Changes to a minibinder against a bacterial BFN domain-containing protein

The starting design was a 77-residue minibinder, built from a short strand and four helices and modelled against a bacterial BFN domain-containing protein.

Target: MSKMVEVVIDSVRVSLTNQQRIVVLREVNTERYLPIWIGPYEAEAITIALQEIEVARPQTHDLLKNVLNALNARLLRIEVVALRDEVFYGNLVVEVNGRILNIDSRPSDALALAVRAHVPILVSREVMDVAGVTPEDDLRSATSRTSSAPLAPPTPPTSSEAEVDTSEERLSVFEDFLANLNLDKLEDEEDEGDEDEKPDK

Starting design: QAWIDMRELSRLLRERFGISPRAYNALFPPGASDIEEQLRSVRAALSGFLSPERAERTARRVVELYEEVREELRRRQ

Co-folded model of the target and the binder:
Amino acid sequence: MSKMVEVVIDSVRVSLTNQQRIVVLREVNTERYLPIWIGPYEAEAITIALQEIEVARPQTHDLLKNVLNALNARLLRIEVVALRDEVFYGNLVVEVNGRILNIDSRPSDALALAVRAHVPILVSREVMDVAGVTPEDDLRSATSRTSSAPLAPPTPPTSSEAEVDTSEERLSVFEDFLANLNLDKLEDEEDEGDEDEKPDK
Amino acid sequence: QAWIDMRELSRLLRERFGISPRAYNALFPPGASDIEEQLRSVRAALSGFLSPERAERTARRVVELYEEVREELRRRQ
Repeated sequence: MSKMVEVVIDSVRVSLTNQQRIVVLREVNTERYLPIWIGPYEAEAITIALQEIEVARPQTHDLLKNVLNALNARLLRIEVVALRDEVFYGNLVVEVNGRILNIDSRPSDALALAVRAHVPILVSREVMDVAGVTPEDDLRSATSRTSSAPLAPPTPPTSSEAEVDTSEERLSVFEDFLANLNLDKLEDEEDEGDEDEKPDK
Repeated sequence: QAWIDMRELSRLLRERFGISPRAYNALFPPGASDIEEQLRSVRAALSGFLSPERAERTARRVVELYEEVREELRRRQ
């Protein structure tokens, strides 16, 4: 008897209304889906890996994979193991020297790692039974299509934990974004800087 | 709610607007209830770095890009 079912990542989606991000998992061999709220940076990390986009420097989840490899730890699979108080819990199943280690993880980080490591993704039957959705449930509930399950409560975004220390990093990313936008519009007004003078960063 | 696949969003951001997904994430954090709230949040964040005129102009451009992306993705569904 298996308490786990295998899933694949169906999609990562963004709400155009409120910019929430979800990852949608689909149970293999059925039409059952599990939507999980995730943070914007973890959504990006999963999406980059799904598209197999090459990046110049290892990002966080690439680094995590590299650390496991450097320590001779083999990721066997990841699991979504529990839903408690509207929070999903993940697990990394890792083999080191013939021993199995279970490492607690947010599902978003576990998924970002699993895609990079090409390992299976499992979900407990209990979680899937409680939080999984099917297209038939959508048909019975309303005329409007909310198949992505309005899991709804605006659960605090638990996907990013470094919000206090990252506020200056967020502002730095804002500044980079503004420079790109402003260059397009401001080139006619402020075309004086030769920014390519410092290319190597 | 209108849900858009991030692979399509990422492609549009790169190809049409030259914007990285990371920059988009910084401007449009989750939690805003509507576009006006998002615009206020962007304008407030920009006011620490730009003059009022530039902050307003940039915020309007960000909203315009956001609306173009939404409309394009709706058209594809």

The binder's Ala2, Ile4 and Met6 formed backbone hydrogen bonds with target Leu16, Val14 and Val12, while Trp3 lay across the same strand. In binder helix 2, Asn25 hydrogen-bonded to target Arg21 and Glu44. Binder Ile19, Leu27, Ala45 and Val62 enclosed Phe174 and Phe177 on a target helix, and Tyr66, in binder helix 4, hydrogen-bonded to target Gln19.

All structures and changes in binding described here were predicted, not measured. Each mutant was made from, and compared with, the best design so far, called the working design.

Mutant 1. With D5E, the binder was predicted to rank far below the starting design. Asp5, in the binder's strand, had only grazed target Ser11, Val12 and Arg13, yet Glu5 left no reliable bound structure. The charge was the same, which suggested that side-chain length mattered here, although the contacts did not show why.

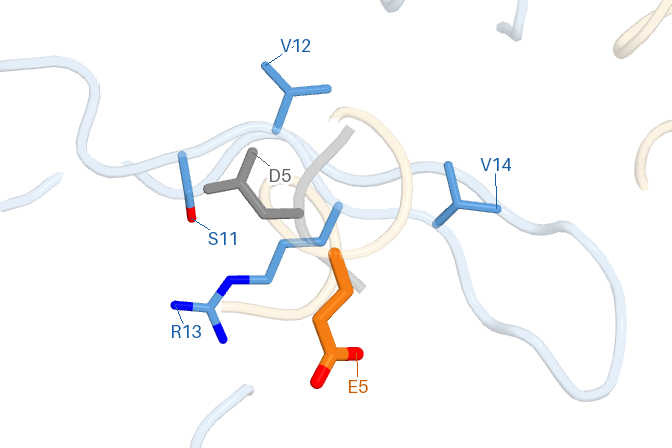
D5E laid onto the earlier pose near target Ser11 to Val14, with the old side chain gray, the new one orange and target residues blue. Dashes in these pictures mark polar contacts in a single prediction; the description keeps to bonds found in a majority of the models.

Mutant 2. Given A45R, the model expected essentially unaltered binding. Ala45, in binder helix 3, had rested against target Phe174, whereas Arg45 found no lasting partner. The binder shifted, and its Ala23 and Leu46 left target Phe177 and Leu178. The long, charged side chain appeared to be tolerated without adding anything, and Ala45 was retained.

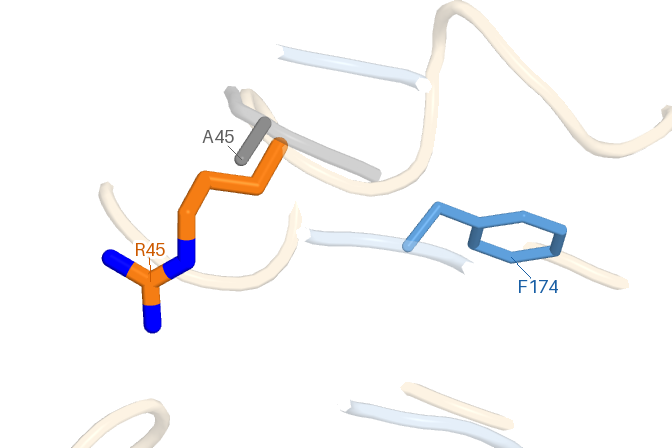
A45R beside target Phe174.

Mutant 3. The variant carrying I19M and A26E showed a large predicted gain in affinity. Met19, in a binder loop, lay against target Phe177 as Ile19 had. In helix 2, Ala26 had touched target Val173; Glu26 instead formed a salt bridge with Arg170, hydrogen-bonded to Tyr41 and packed against Phe174, though it also approached the like-charged Asp165. A carboxylate reaching a basic residue and a hydroxyl offered a plausible explanation, but neither change was tested alone. Both entered the working design.

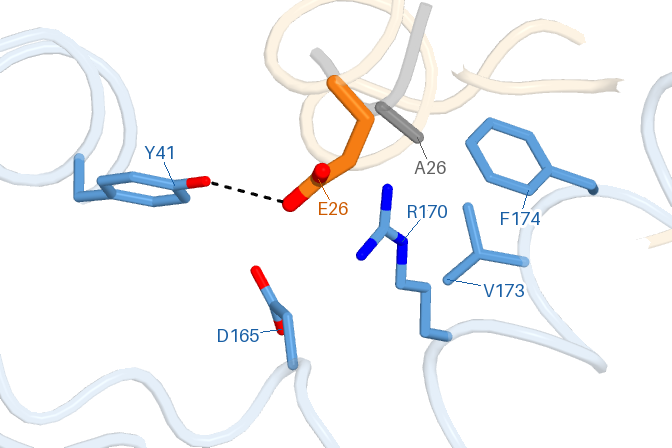
A26E among target Tyr41, Asp165, Arg170, Val173 and Phe174.

Mutant 4. Under F28R and R54G, predicted affinity fell sharply. Phe28, in the loop after binder helix 2, had hydrogen-bonded to target Arg21 through its backbone, and Arg54, in helix 4, had only brushed target Glu187. The mutant could not be placed on the target with confidence. Arginine might have been repelled by Arg21, or glycine might have loosened the helix, but their effects could not be separated.

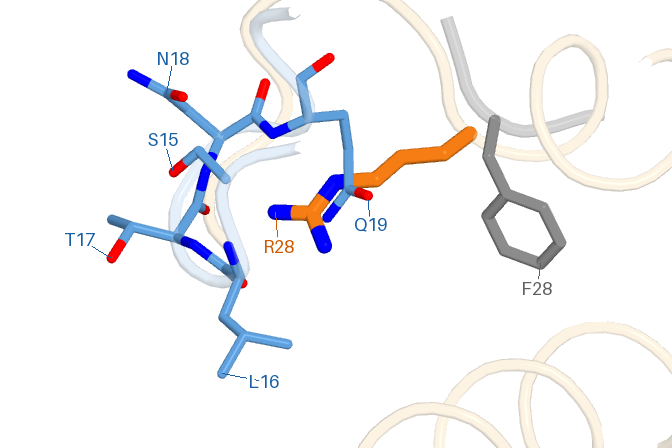
F28R laid onto the earlier pose, with target Ser15 to Gln19.

Mutant 5. Predicted affinity after R61D stood far below that of the working design. Arg61, in binder helix 4, had lain against target Leu183, while Asp61 held no consistent contact. The binder moved, its Phe17 left target Leu181, and its Arg7 lost hydrogen bonds to Asp10 and Gln51. Arginine's long aliphatic stem probably suited the neighbouring leucine better than a short acid did.

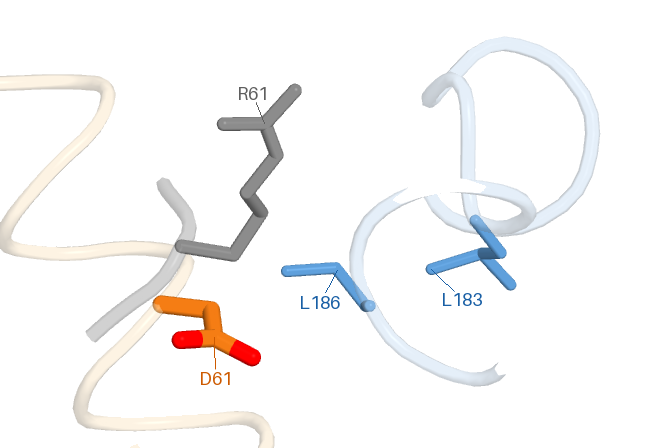
R61D near target Leu183 and Leu186.

Mutant 6. With F28W, the binder likely ranked far below the working design. The backbone hydrogen bond from this loop position to target Arg21 disappeared, and Trp28 made only glancing contact with Gln19 and Arg21. Binder Tyr24 gained a hydrogen bond to Gln19, without rescuing the result. Since both replacements of Phe28 fared badly, its ring may have held the loop in shape.

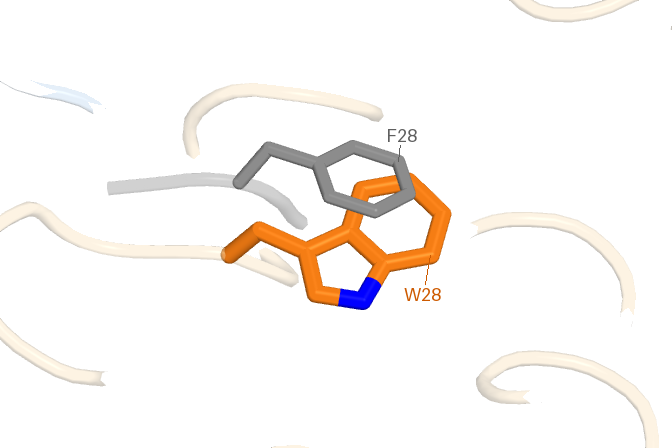
F28W, with no target residue close enough to be drawn.

Mutant 7. Given R54E, the model expected improved binding. Arg54 had scarcely reached target Glu187 from helix 4, and Glu54 had no persistent partner. Elsewhere, binder Trp3 gained contact with target Arg21, and binder Leu73 with Leu16. The Arg7 and Phe17 contacts lost under R61D were lost here too, so they were evidently dispensable. Direct contacts at position 54 did not explain the improvement. Glu54 was carried forward.

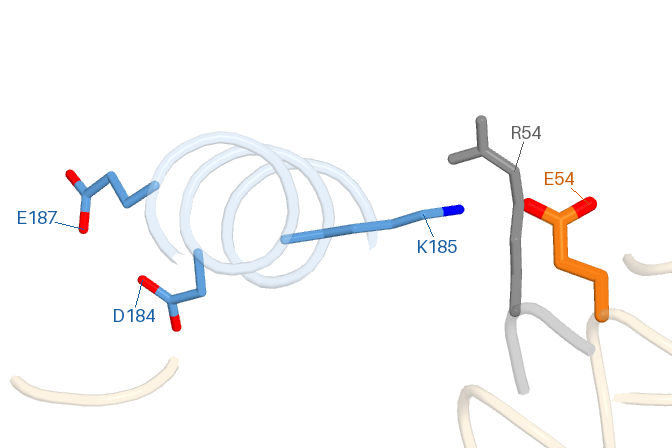
R54E with target Asp184, Lys185 and Glu187.

Mutant 8. The P21M variant showed a predicted loss in affinity. Both proline and methionine at this position in binder helix 2 lay against target Glu44. However, the binder shifted, drawing Trp3 away from target Gln20 and Arg21, and Phe17 away from Phe177. Proline's rigidity may have helped to set the helix's position, and it was kept.

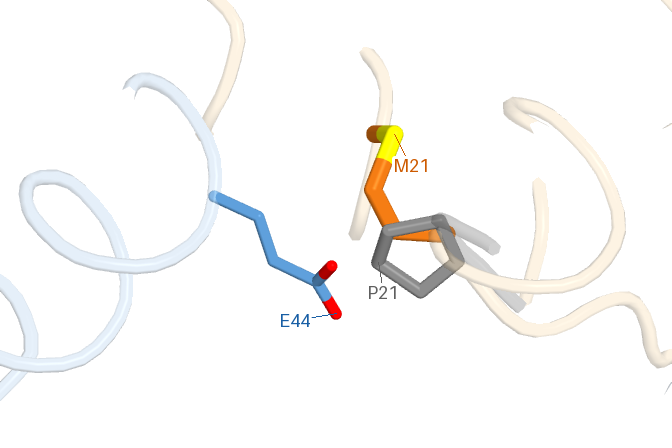
P21M beside target Glu44.

Mutant 9. Under R7E, predicted affinity dropped steeply. Glu7, in binder helix 1, still touched target Gln51 as Arg7 had, but binder Phe17 and Pro21 lost contact with target Phe177 and Glu44. The charge reversal may have been unfavourable near target Asp10, although the contacts did not establish this.

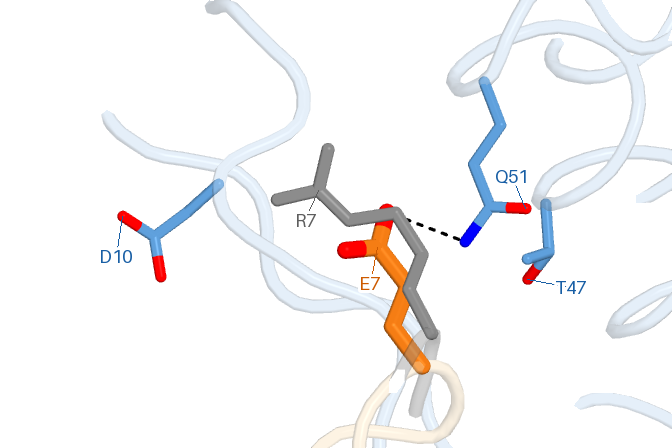
R7E with target Asp10, Thr47 and Gln51.

Mutant 10. Predicted affinity after D5W stood well below that of the working design. As with glutamate, a bulky aromatic ring in place of Asp5 left no dependable model of the complex. Despite its marginal contact with target Ser11 to Arg13, the short aspartate may have stabilised the binder's own junction between strand and helix 1.

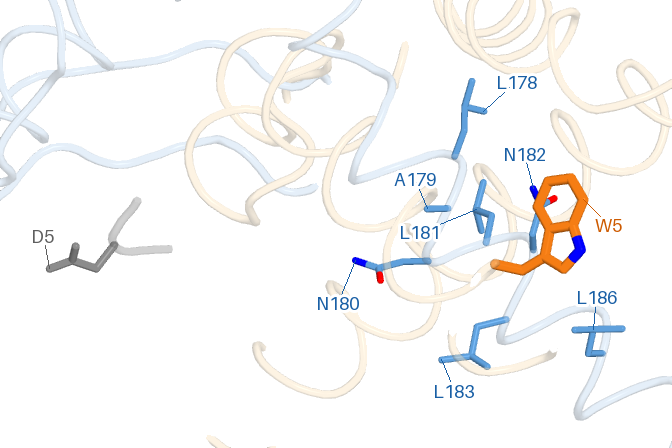
D5W laid onto the earlier pose, with target Leu178 to Leu183 and Leu186.

Mutant 11. With R70I and L73Y, the binder was expected to rank below the working design. Both helix 4 residues had packed against target Leu16, and Arg70 had also hydrogen-bonded to its backbone. Ile70 kept the packing but had no side-chain donor, while Tyr73 made no stable contact. Binder Tyr66 also lost its packing against target Gln19. Either change could have loosened the hold on this target loop, and neither was adopted.

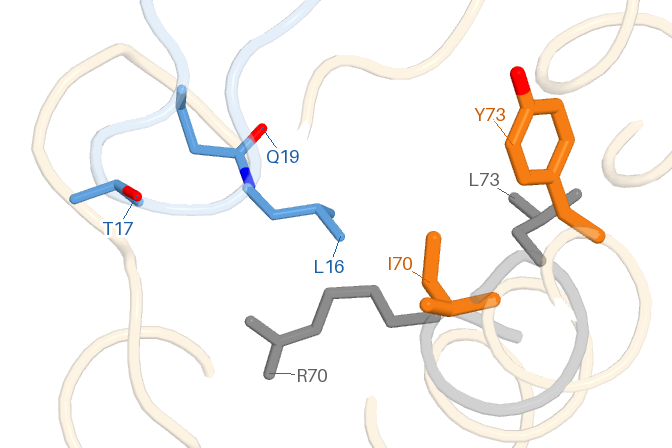
R70I and L73Y near target Leu16, Thr17 and Gln19.

Mutant 12. Given Q1F and L9P, the model expected greatly diminished binding. At the binder's N-terminus, Phe1 settled against target Thr17, which Gln1 had only skimmed. In helix 1, Pro9 largely gave up the contact that Leu9 had made with target Val14. Proline lacks a backbone NH and disrupts helices from within, making it the likelier cause, although it was not isolated.

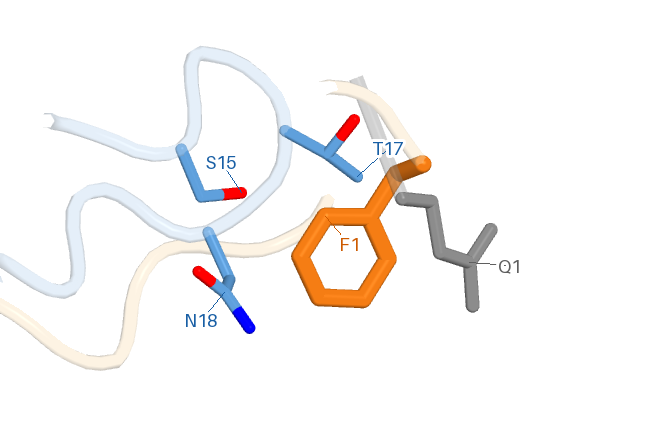
Q1F near target Ser15, Thr17 and Asn18.

Mutant 13. The variant with G31Y and R57K showed a large predicted loss in affinity. Tyr31 preserved the backbone hydrogen bond from this binder loop to target Asn18 and added packing and a hydrogen bond with Gln20. Neither arginine nor lysine at position 57, in helix 4, steadily engaged the target. Binder Trp3, Phe17 and Asn25 lost contact with target Arg21, Phe177 and Tyr41, respectively. The loop may have needed glycine's flexibility, but an effect of Lys57 could not be excluded.

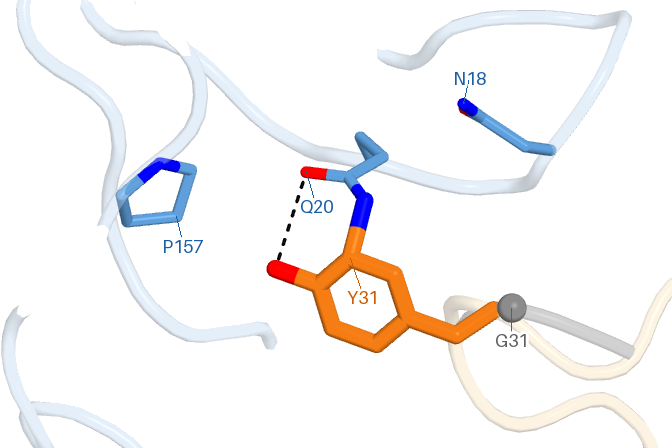
G31Y with target Asn18, Gln20 and Pro157, the old binder laid onto the new pose.

Mutant 14. Under F17L and E26A, predicted affinity declined sharply. In binder helix 1, Leu17 only just reached target Phe177, against which Phe17 had packed. Ala26 still touched target Phe174 but could not hydrogen-bond to Tyr41. The binder shifted, and its Arg22 lost a salt bridge with target Glu44. This was consistent with a useful role for Glu26, though poorer packing at position 17 could also have contributed.

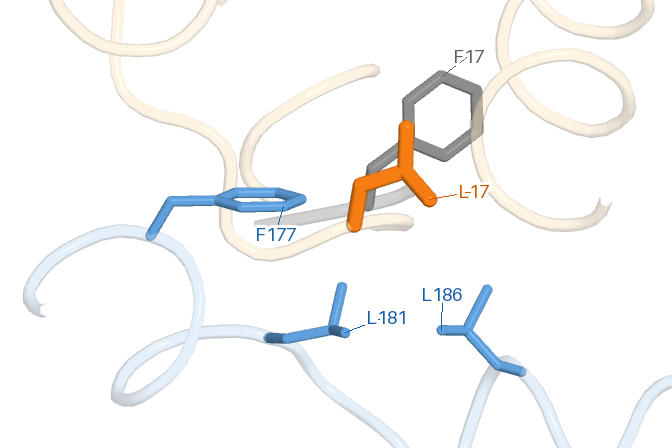
F17L with target Phe177, Leu181 and Leu186.

Mutant 15. Predicted affinity after L9M and F17I stood above that of the working design. Both helix 1 positions kept their target partners, Met9 packing against Val14 and Ile17 against Phe177, while binder Met6 exchanged contact with Ala43 for Arg13. Position 17 therefore did not require an aromatic ring. A closer hydrophobic fit was a possible explanation, but the gain could not be assigned to either change. Both were carried forward.

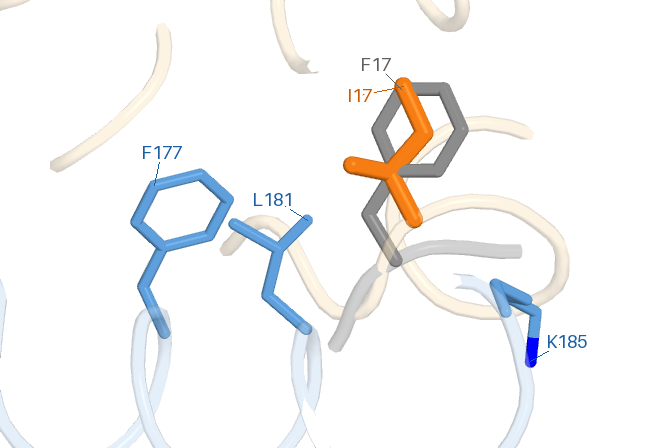
F17I with target Phe177, Leu181 and Lys185.

Mutant 16. With Y66V, the binder likely ranked far below the working design. Tyr66, in helix 4, had both packed against and hydrogen-bonded to target Gln19. Valine, shorter and without a hydroxyl, did neither. Binder Arg70 also lost its hydrogen bond to the target Leu16 backbone, and Ser33 left Asn18, suggesting that the tyrosine supported the wider contact with this loop.

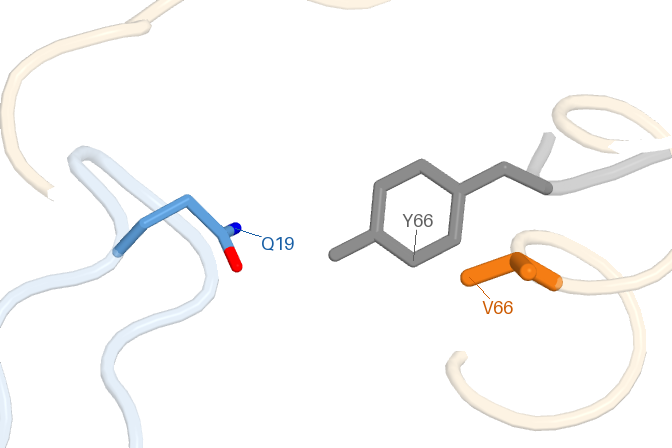
Y66V beside target Gln19.

The best design overall was mutant 15, which carried L9M, F17I, I19M, A26E and R54E. It had a confidently modelled interface and was predicted to bind far better than the starting design.

Final design: QAWIDMREMSRLLRERIGMSPRAYNELFPPGASDIEEQLRSVRAALSGFLSPEEAERTARRVVELYEEVREELRRRQ

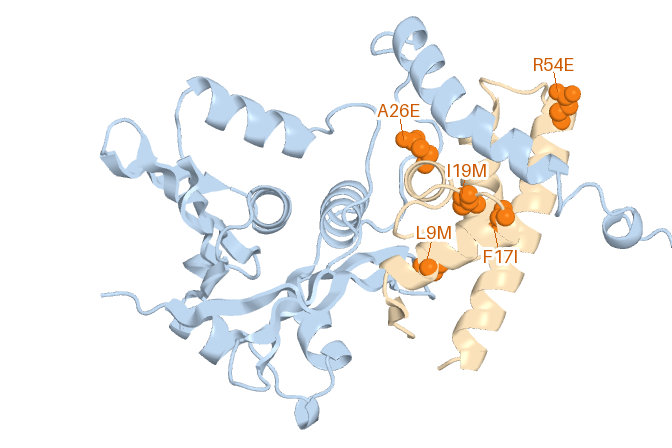
The final complex, with the target pale blue, the binder pale orange and the side chains that differ from the start as orange spheres.

The predictions favoured a binder that paired its backbone with the target strand from Val12 to Leu16, with Trp3 across it and hydrophobic side chains at positions 6 and 9 against Val14. Target Phe174 and Phe177 called for a nonpolar surface, supplied by binder Ile17, Met19, Leu27, Phe49 and Val62. Beside it, the favoured arrangement was polar: binder Glu26 met target Tyr41 and Arg170, Arg22 met Glu44, and Asn25 met Arg21 and Glu44. The target loop from Leu16 to Gln19 was best served by long side chains able both to pack and to hydrogen-bond, namely Tyr66 and Arg70.

The predictions disfavoured larger residues in place of binder Asp5, replacement of Pro21 or Phe28, acids at positions 7 and 61, and a small residue at 66. Proline at 9 and tyrosine at 31 were also suspect, though each was tested only in a pair. New contacts alone were a poor guide, since the hydrogen bond from binder Tyr24 to target Gln19 returned in many mutants predicted to bind more weakly.